# Designing a minibinder for prefoldin subunit beta

The target was the beta subunit of prefoldin, a molecular chaperone, from Candidatus Woesearchaeota. Its site combined an exposed strand edge, a hydrophobic patch and a helical face bearing acidic residues.

Target sequence, possibly one domain of the protein: MSSKNVAQLQVLKQNIESLLLQRQQLESHATELNSAITELSTTSVSYKIIGKIMVASSKESLRTELKHKKEVIDIRIKNIIQQEDKLKQNIDDIQKEAVKEFQKKQEK

Starting minibinder, 69 residues: GEYTEEEVEEFIREFKKKYGIVIVGLNKKFLARNADLIIELVEKLIKENGITPNSSEKPVIVVEDDDDQ

Folding the sequences together gives this model.
């Protein structure tokens, strides 16, 4: 495998690792939001901390806000998965070309 | 003073375990930076509303961050 291919694979691997960490964080946020949305359906009171103050807020308003935040996070997760898939395909392509180059160099 | 993100998760768990209070905050660095204020506000809520460990009310508190990190 050429030194250029090794360098390309190392960069792609680092990029995938960065994307996986971002996705894991977003998935953790999505889980937290789902739990909070569930809690809001059984609570009698809800509040929001804005800046330095706490204000009473309707559970329906907060539930709507959290659902919207969840939707944005789900879109971001989908986009990261698409980027991961693209990088995985690039890695596969580089590896397939390396095999083809090795096979072409094998002559009788 | 200064809180780690792990210490934030710990006090959130303690409020839930003791009072059933659910604190929601996605930006853990913001929570860590403002932990003393958040704890003070939640403790004032507990005192002003007479919340006890046996209360049937289980408040949900959403922390809105002003900063992206």
């Amino acid at each position: 495998m050429s030194s250029k291919n090794v360098a390309q694979l190392q960069v792609l691997k680092q990029n995938i690792e960065s994307l996986l960490l971002q996705r894991q964080q977003l998935e953790s946020h999505a889980t937290e939001l789902n739990s909070a949305i569930t809690e809001l359906s059984t609570t009698s009171v809800s509040y929001k901390i804005i800046g330095k103050i706490m204000v009473a807020s309707s559970k329906e308003s907060l539930r709507t806000e959290l659902k919207h935040k969840k939707e944005v996070i789900d879109i971001r997760i989908k986009n990261i998965i698409q980027q991961e898939d693209k990088l995985k395909q690039n890695i596969d392509d580089i590896q397939k070309e390396a095999v083809k180059e090795f096979q072409k160099k094998q002559e009788k | 003073g200064e809180y780690t993100e792990e210490e934030v998760e710990e006090f959130i768990r303690e409020f839930k375990k003791k009072y059933g209070i659910v604190i929601v905050g996605l930006n853990k660095k913001f929570l860590a930076r403002n932990a003393d204020l958040i704890i003070e506000l939640v403790e004032k809520l507990i005192k002003e509303n007479g919340i006890t460990p046996n209360s049937s009310e289980k408040p949900v508190i959403v922390v809105e961050d002003d900063d992206d990190q």

All structures and binding outcomes here were predicted by computation, not measured.

The binder's second strand paired with target V45, Y47 and I49, while its second helix covered target Y47, I49, I53 and M54. Its first strand and the following loop lay along the target helix carrying E32 and E39. Each design was compared with the baseline, the best design so far, which was initially the starting sequence.

## The hydrophobic patch and its flanks

The first design changed V to A at position 42, L to M at 45, E to R at 57 and I to M at 61, and ranked worse. Binder M45 kept the leucine's contacts and R57 gained backbone hydrogen bonds, but M61 lost target Y47 and M54, retaining only I49. That thinner packing may have outweighed the gains.

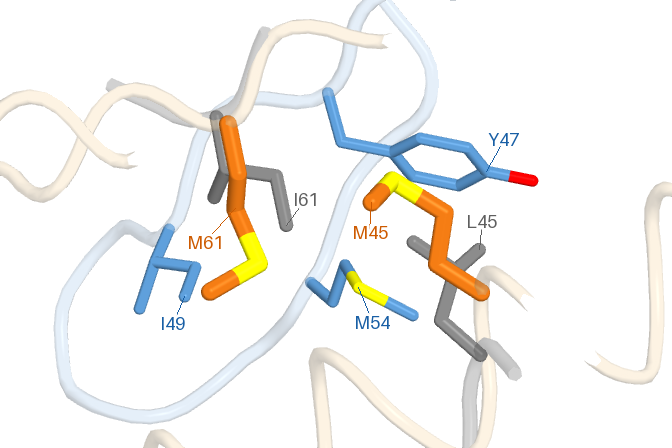
I to M at position 61 and L to M at 45, with old side chains gray, new ones orange, and target Y47, I49 and M54 blue. The close-ups each come from a single predicted structure, whose polar contacts are dashed; the text goes by what most predictions agree on, which may be fewer bonds.

Combining L to T at position 26, L to Y at 45 and V to Y at 60 left the ranking about the same. Binder Y45 preserved its contacts and Y60 reached further across the target, whereas T26 gave up packing against target H29, E32 and L33. Gains and losses may have cancelled.

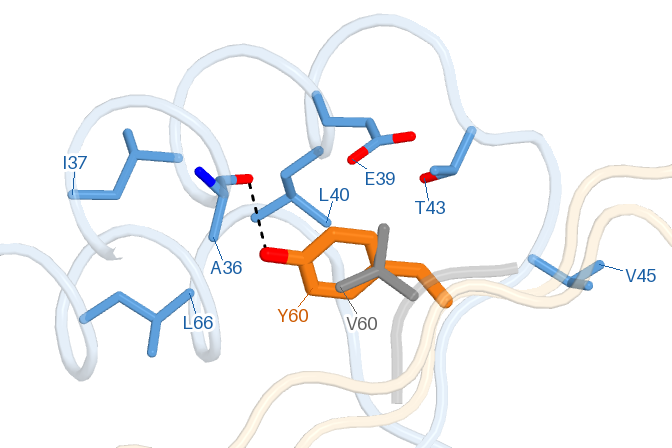
V to Y at position 60, among target A36, I37, E39, L40, T43, V45 and L66.

With L to Q at position 26, I to Q at 38 and E to W at 57, the design ranked worse. Binder W57 settled against target V45 and Y47, but Q26 lost target E32 and L33, and Q38 only grazed target I49. Polar glutamines probably replaced the hydrophobic packing poorly.

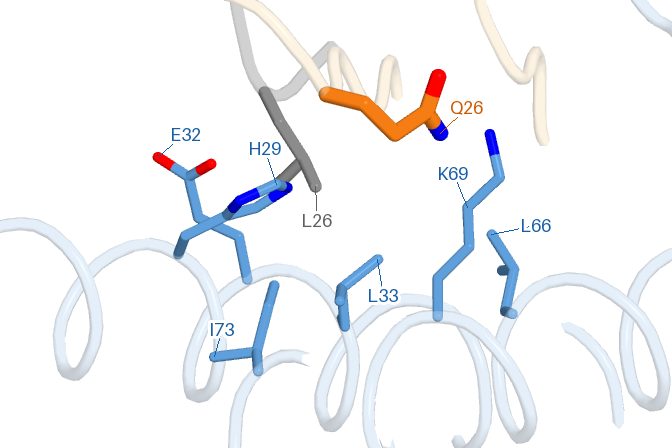
L to Q at position 26, near target H29, E32, L33 and K69.

A single substitution, L to G at position 41, ranked far worse. The leucine had rested on target I49 and I53, and without it no reliable binding arrangement emerged. Glycine likely both emptied this space and destabilized the binder's helix.

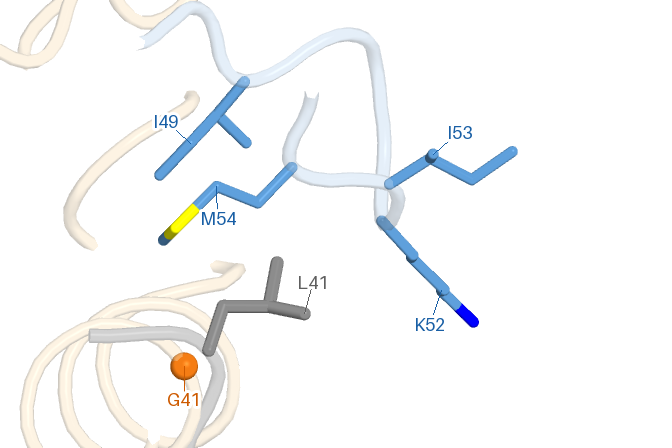
L to G at position 41, facing target I49, K52, I53 and M54.

The design with K to D at position 28, V to S at 60 and I to V at 61 also ranked far worse, and could not be placed with confidence. Binder K28 had formed a salt bridge with target E32, which aspartate might repel, while serine offered little to replace valine's packing against target L40.

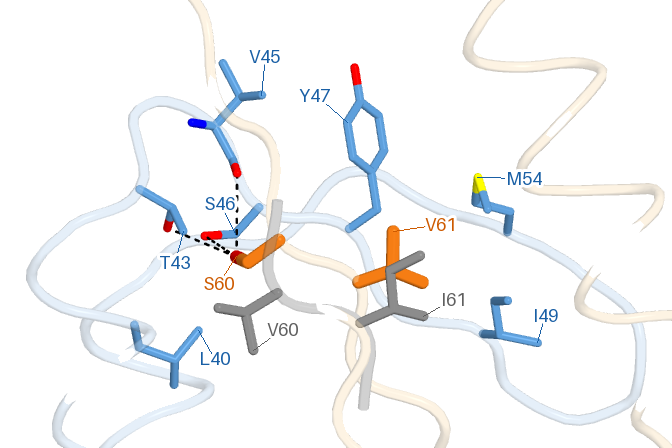
V to S at position 60 and I to V at 61, with target residues including L40, Y47 and I49.

Changing E to D at position 57, I to V at 61 and V to A at 63 gave a worse ranking. Binder D57 hydrogen-bonded to target S44 and V61 kept its partners, but A63 hardly reached target I49. The smaller side chains plausibly covered the patch less well.

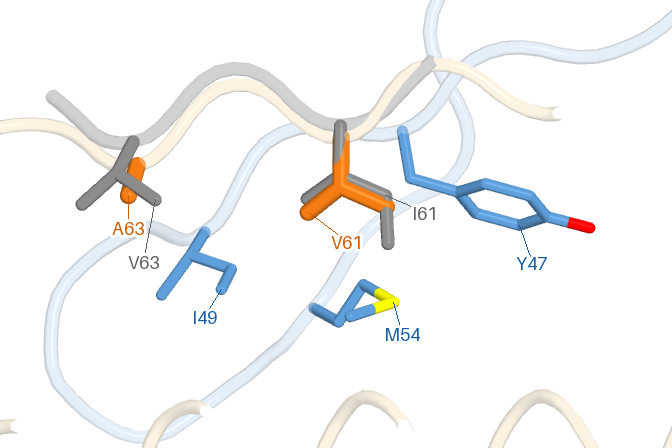
I to V at position 61 and V to A at 63, beside target Y47, I49 and M54.

## The acidic helix and the neighboring strand

V to R at position 22 ranked better and became the baseline. Valine had merely leaned on target E39. Arginine formed a salt bridge with it and hydrogen-bonded to target S35 and the E32 backbone, suggesting that a long, positive donor suited this acidic face.

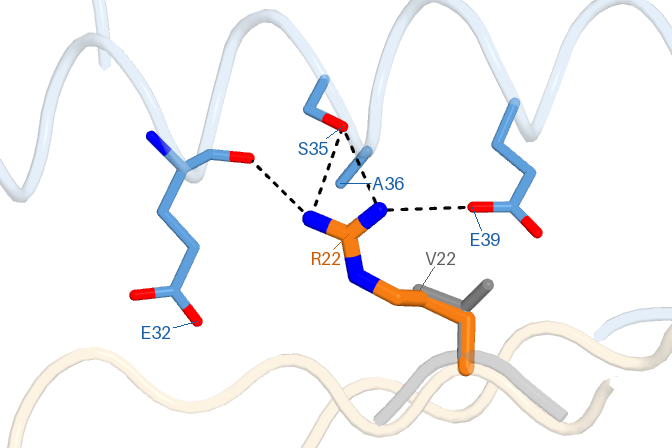
V to R at position 22, alongside target E32, S35, A36 and E39.

P to I at position 59 made little difference to the ranking. Isoleucine kept target Y47 but lost V45, and binder K58 lost its backbone hydrogen bond to target T43. These contacts appeared dispensable, though the baseline kept proline.

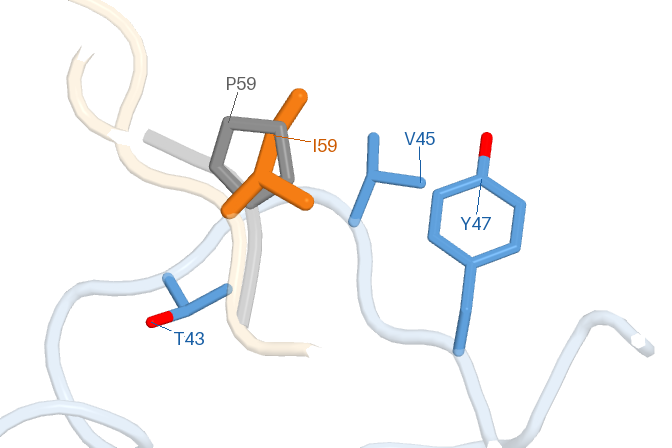
P to I at position 59, near target T43, V45 and Y47.

Together, R to K at position 22, V to K at 60 and D to E at 68 ranked far worse, yielding no trustworthy complex. Binder R22's hydrogen bonds may have been missed, or a charge may have been costly where V60 had met target L40.

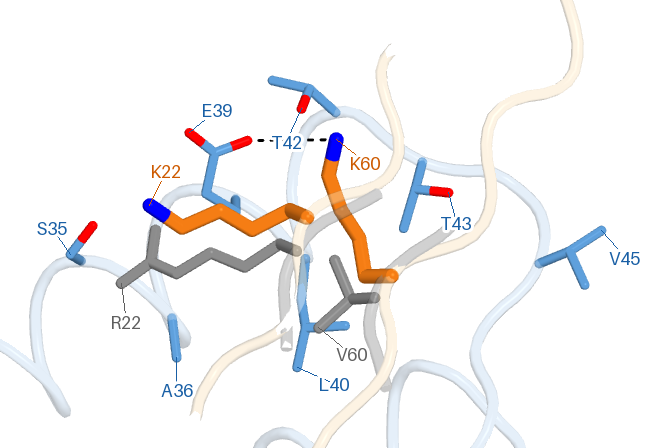
V to K at position 60 and R to K at 22, with target residues including S35, E39 and L40.

The ranking held about level for K to R at position 58, which was not kept. Arginine retained the backbone hydrogen bond to target T43 and added a salt bridge to target E39. That acid already paired with binder K16 and R22, so another partner perhaps added little.

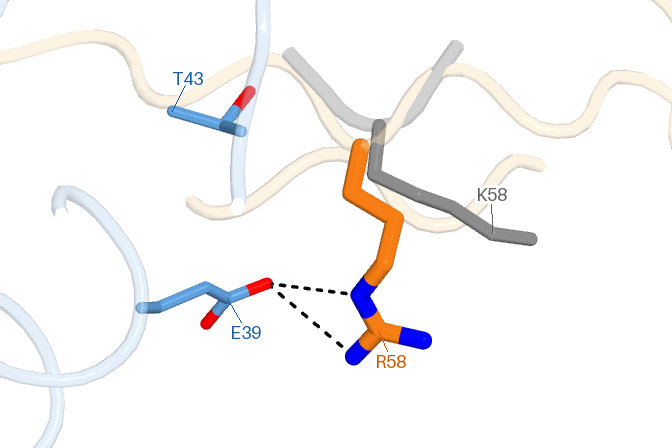
K to R at position 58, beside target E39 and T43.

L to A at position 45 ranked worse. Leucine had covered target Y47 and M54, whereas alanine only brushed M54. New contacts from binder L41 and N49 apparently failed to compensate for the missing bulk.

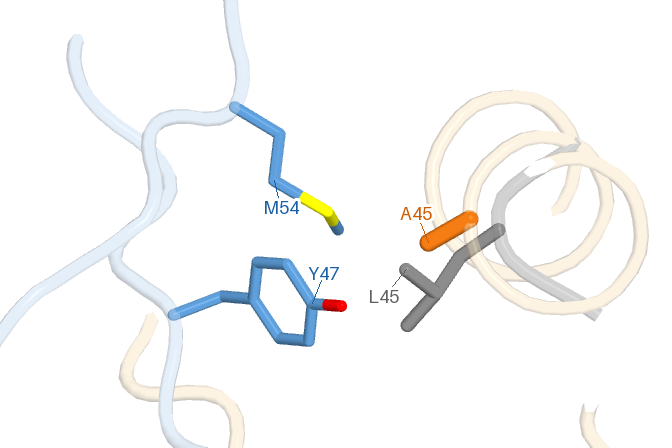
L to A at position 45, facing target Y47 and M54.

A design carrying R to A at position 22, V to A at 24, L to A at 26 and V to L at 60 ranked worse. The arginine's polar contacts disappeared, A26 scarcely met target H29, and L60 kept the strand pairing. Reduced contact with the target helix was a likely cause, although no substitution was isolated.

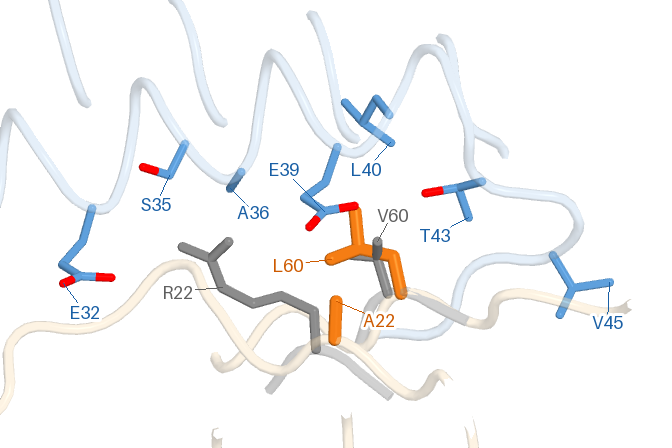
V to L at position 60 and R to A at 22, with target residues including E32, S35, E39 and L40.

The combination of K to R at position 16, V to H at 24, L to V at 37 and E to K at 57 ranked better, and all four were carried forward. Where valine had touched only target A36, binder H24 also hydrogen-bonded to target E32 and E39. Binder R16 and V37 kept their predecessors' partners, K57 made a backbone hydrogen bond to target T43, and R22 shifted toward target T42. Histidine's link between the acids was an attractive explanation, but it was never tested alone.

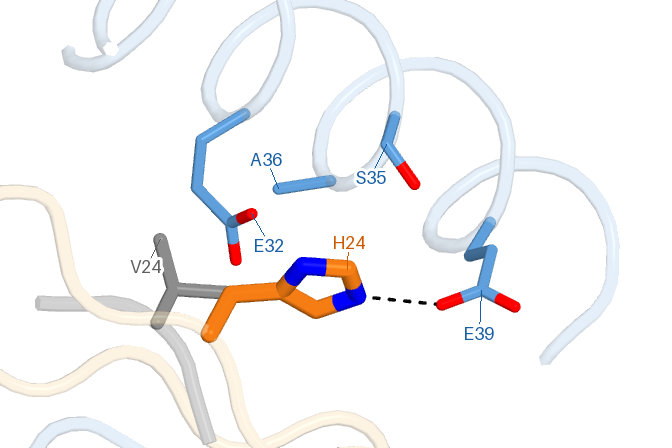
V to H at position 24, against target E32, S35, A36 and E39.

R to V at position 22, V to W at 42 and I to R at 61 ranked far worse, with no dependable placement of the binder. Besides undoing the earlier arginine substitution, this design put a charge where binder I61 had covered target Y47, I49 and M54. The tryptophan may also have crowded the interface.

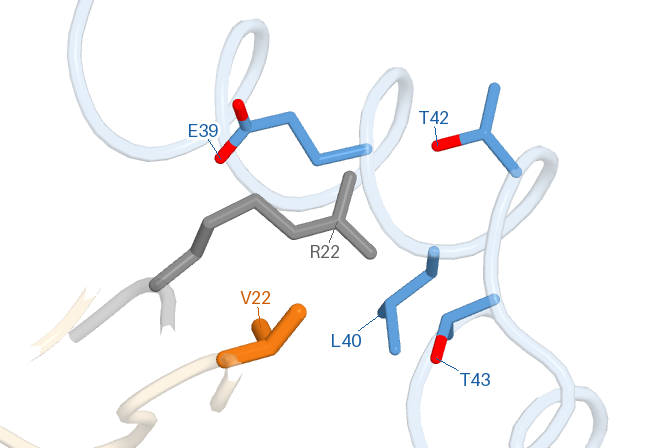
R to V at position 22, overlaid on the earlier design's pose, with target E39, L40, T42 and T43.

## The strand edge and surrounding charges

F to Y at position 30 ranked about the same, leaving the baseline in place. Phenylalanine had made no lasting target contact, and tyrosine only skimmed target G51, consistent with a peripheral position.

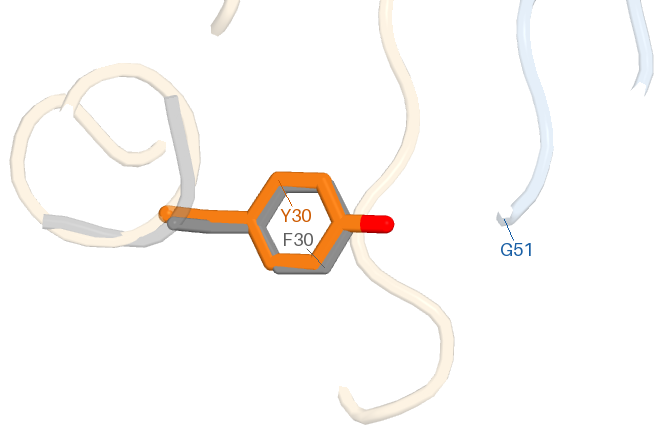
F to Y at position 30, near target G51.

When F to Y at position 30 came with V to T at 42 and E to K at 64, the design ranked better and became the baseline. Binder E64 had formed salt bridges with target K48 and K69 but sat near the like-charged target E65. Lysine instead paired with E65 and lay against target K48 and I50, preserving the backbone bond to I49. Since binder Y30 had been neutral alone and binder T42 hardly touched the target, the charge reversal was the likeliest contributor, though unproven.

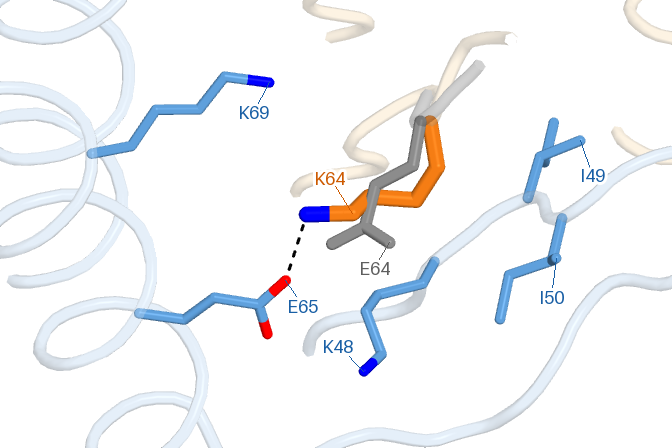
E to K at position 64, among target K48, I49, I50, E65 and K69.

V to I at position 60 left the ranking essentially unchanged, so valine stayed. Both residues contacted target E39, L40 and T43 and maintained the strand pairing, suggesting room for an extra carbon but little use for it.

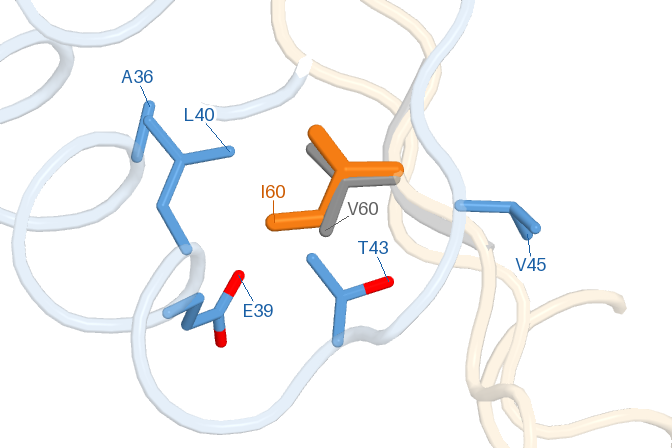
V to I at position 60, beside target A36, E39, L40, T43 and V45.

R to K at position 16 ranked on a par with the baseline, which kept arginine. Either side chain formed the salt bridge to target E39, so the two seemed interchangeable here.

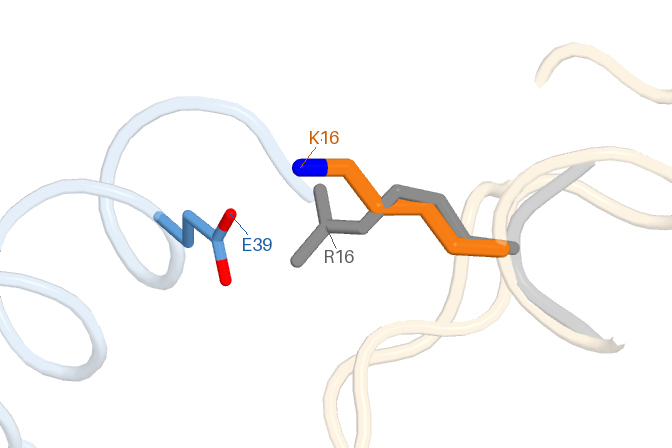
R to K at position 16, facing target E39.

## The whole interface

The best design arose from the combined substitutions at positions 30, 42 and 64. It carried R16, R22, H24, Y30, V37, T42, K57 and K64, ranked far better than the start, and had a confidently predicted interface.

Final sequence: GEYTEEEVEEFIREFRKKYGIRIHGLNKKYLARNADVIIELTEKLIKENGITPNSSKKPVIVVKDDDDQ

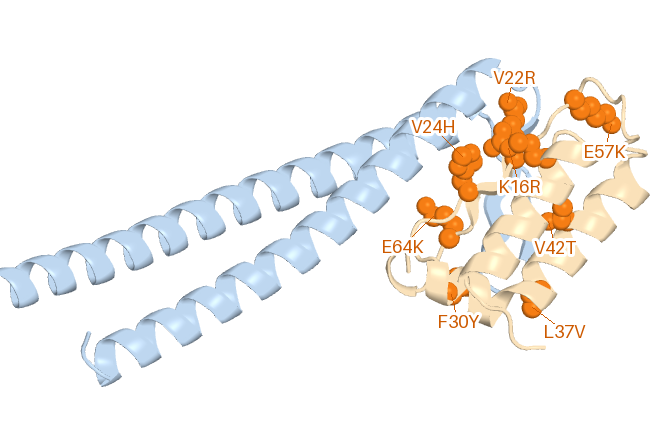
The final complex, with the target pale blue, the binder pale orange and side chains that differ from the start as orange spheres.

The predictions favored a binder strand paired with target V45, Y47 and I49, supported by hydrophobic side chains at binder positions 38, 41, 45, 61 and 63. Single substitutions made the clearest case for keeping bulk at 41 and 45. Position 60 accepted valine, isoleucine and, in combination, tyrosine.

Around this core, they favored polar partners for the target's acids. Arginine at binder position 22 helped on its own, while histidine at 24 and lysine at 64 belonged to improved combinations. The best design also kept positive charges at 16 and 28 and leucine at 26.

The changes to avoid, on these predictions, were shrinking binder L41 or L45 and, less certainly, placing polar or charged residues at 38, 60 or 61, or trimming the side chains that faced the acidic helix.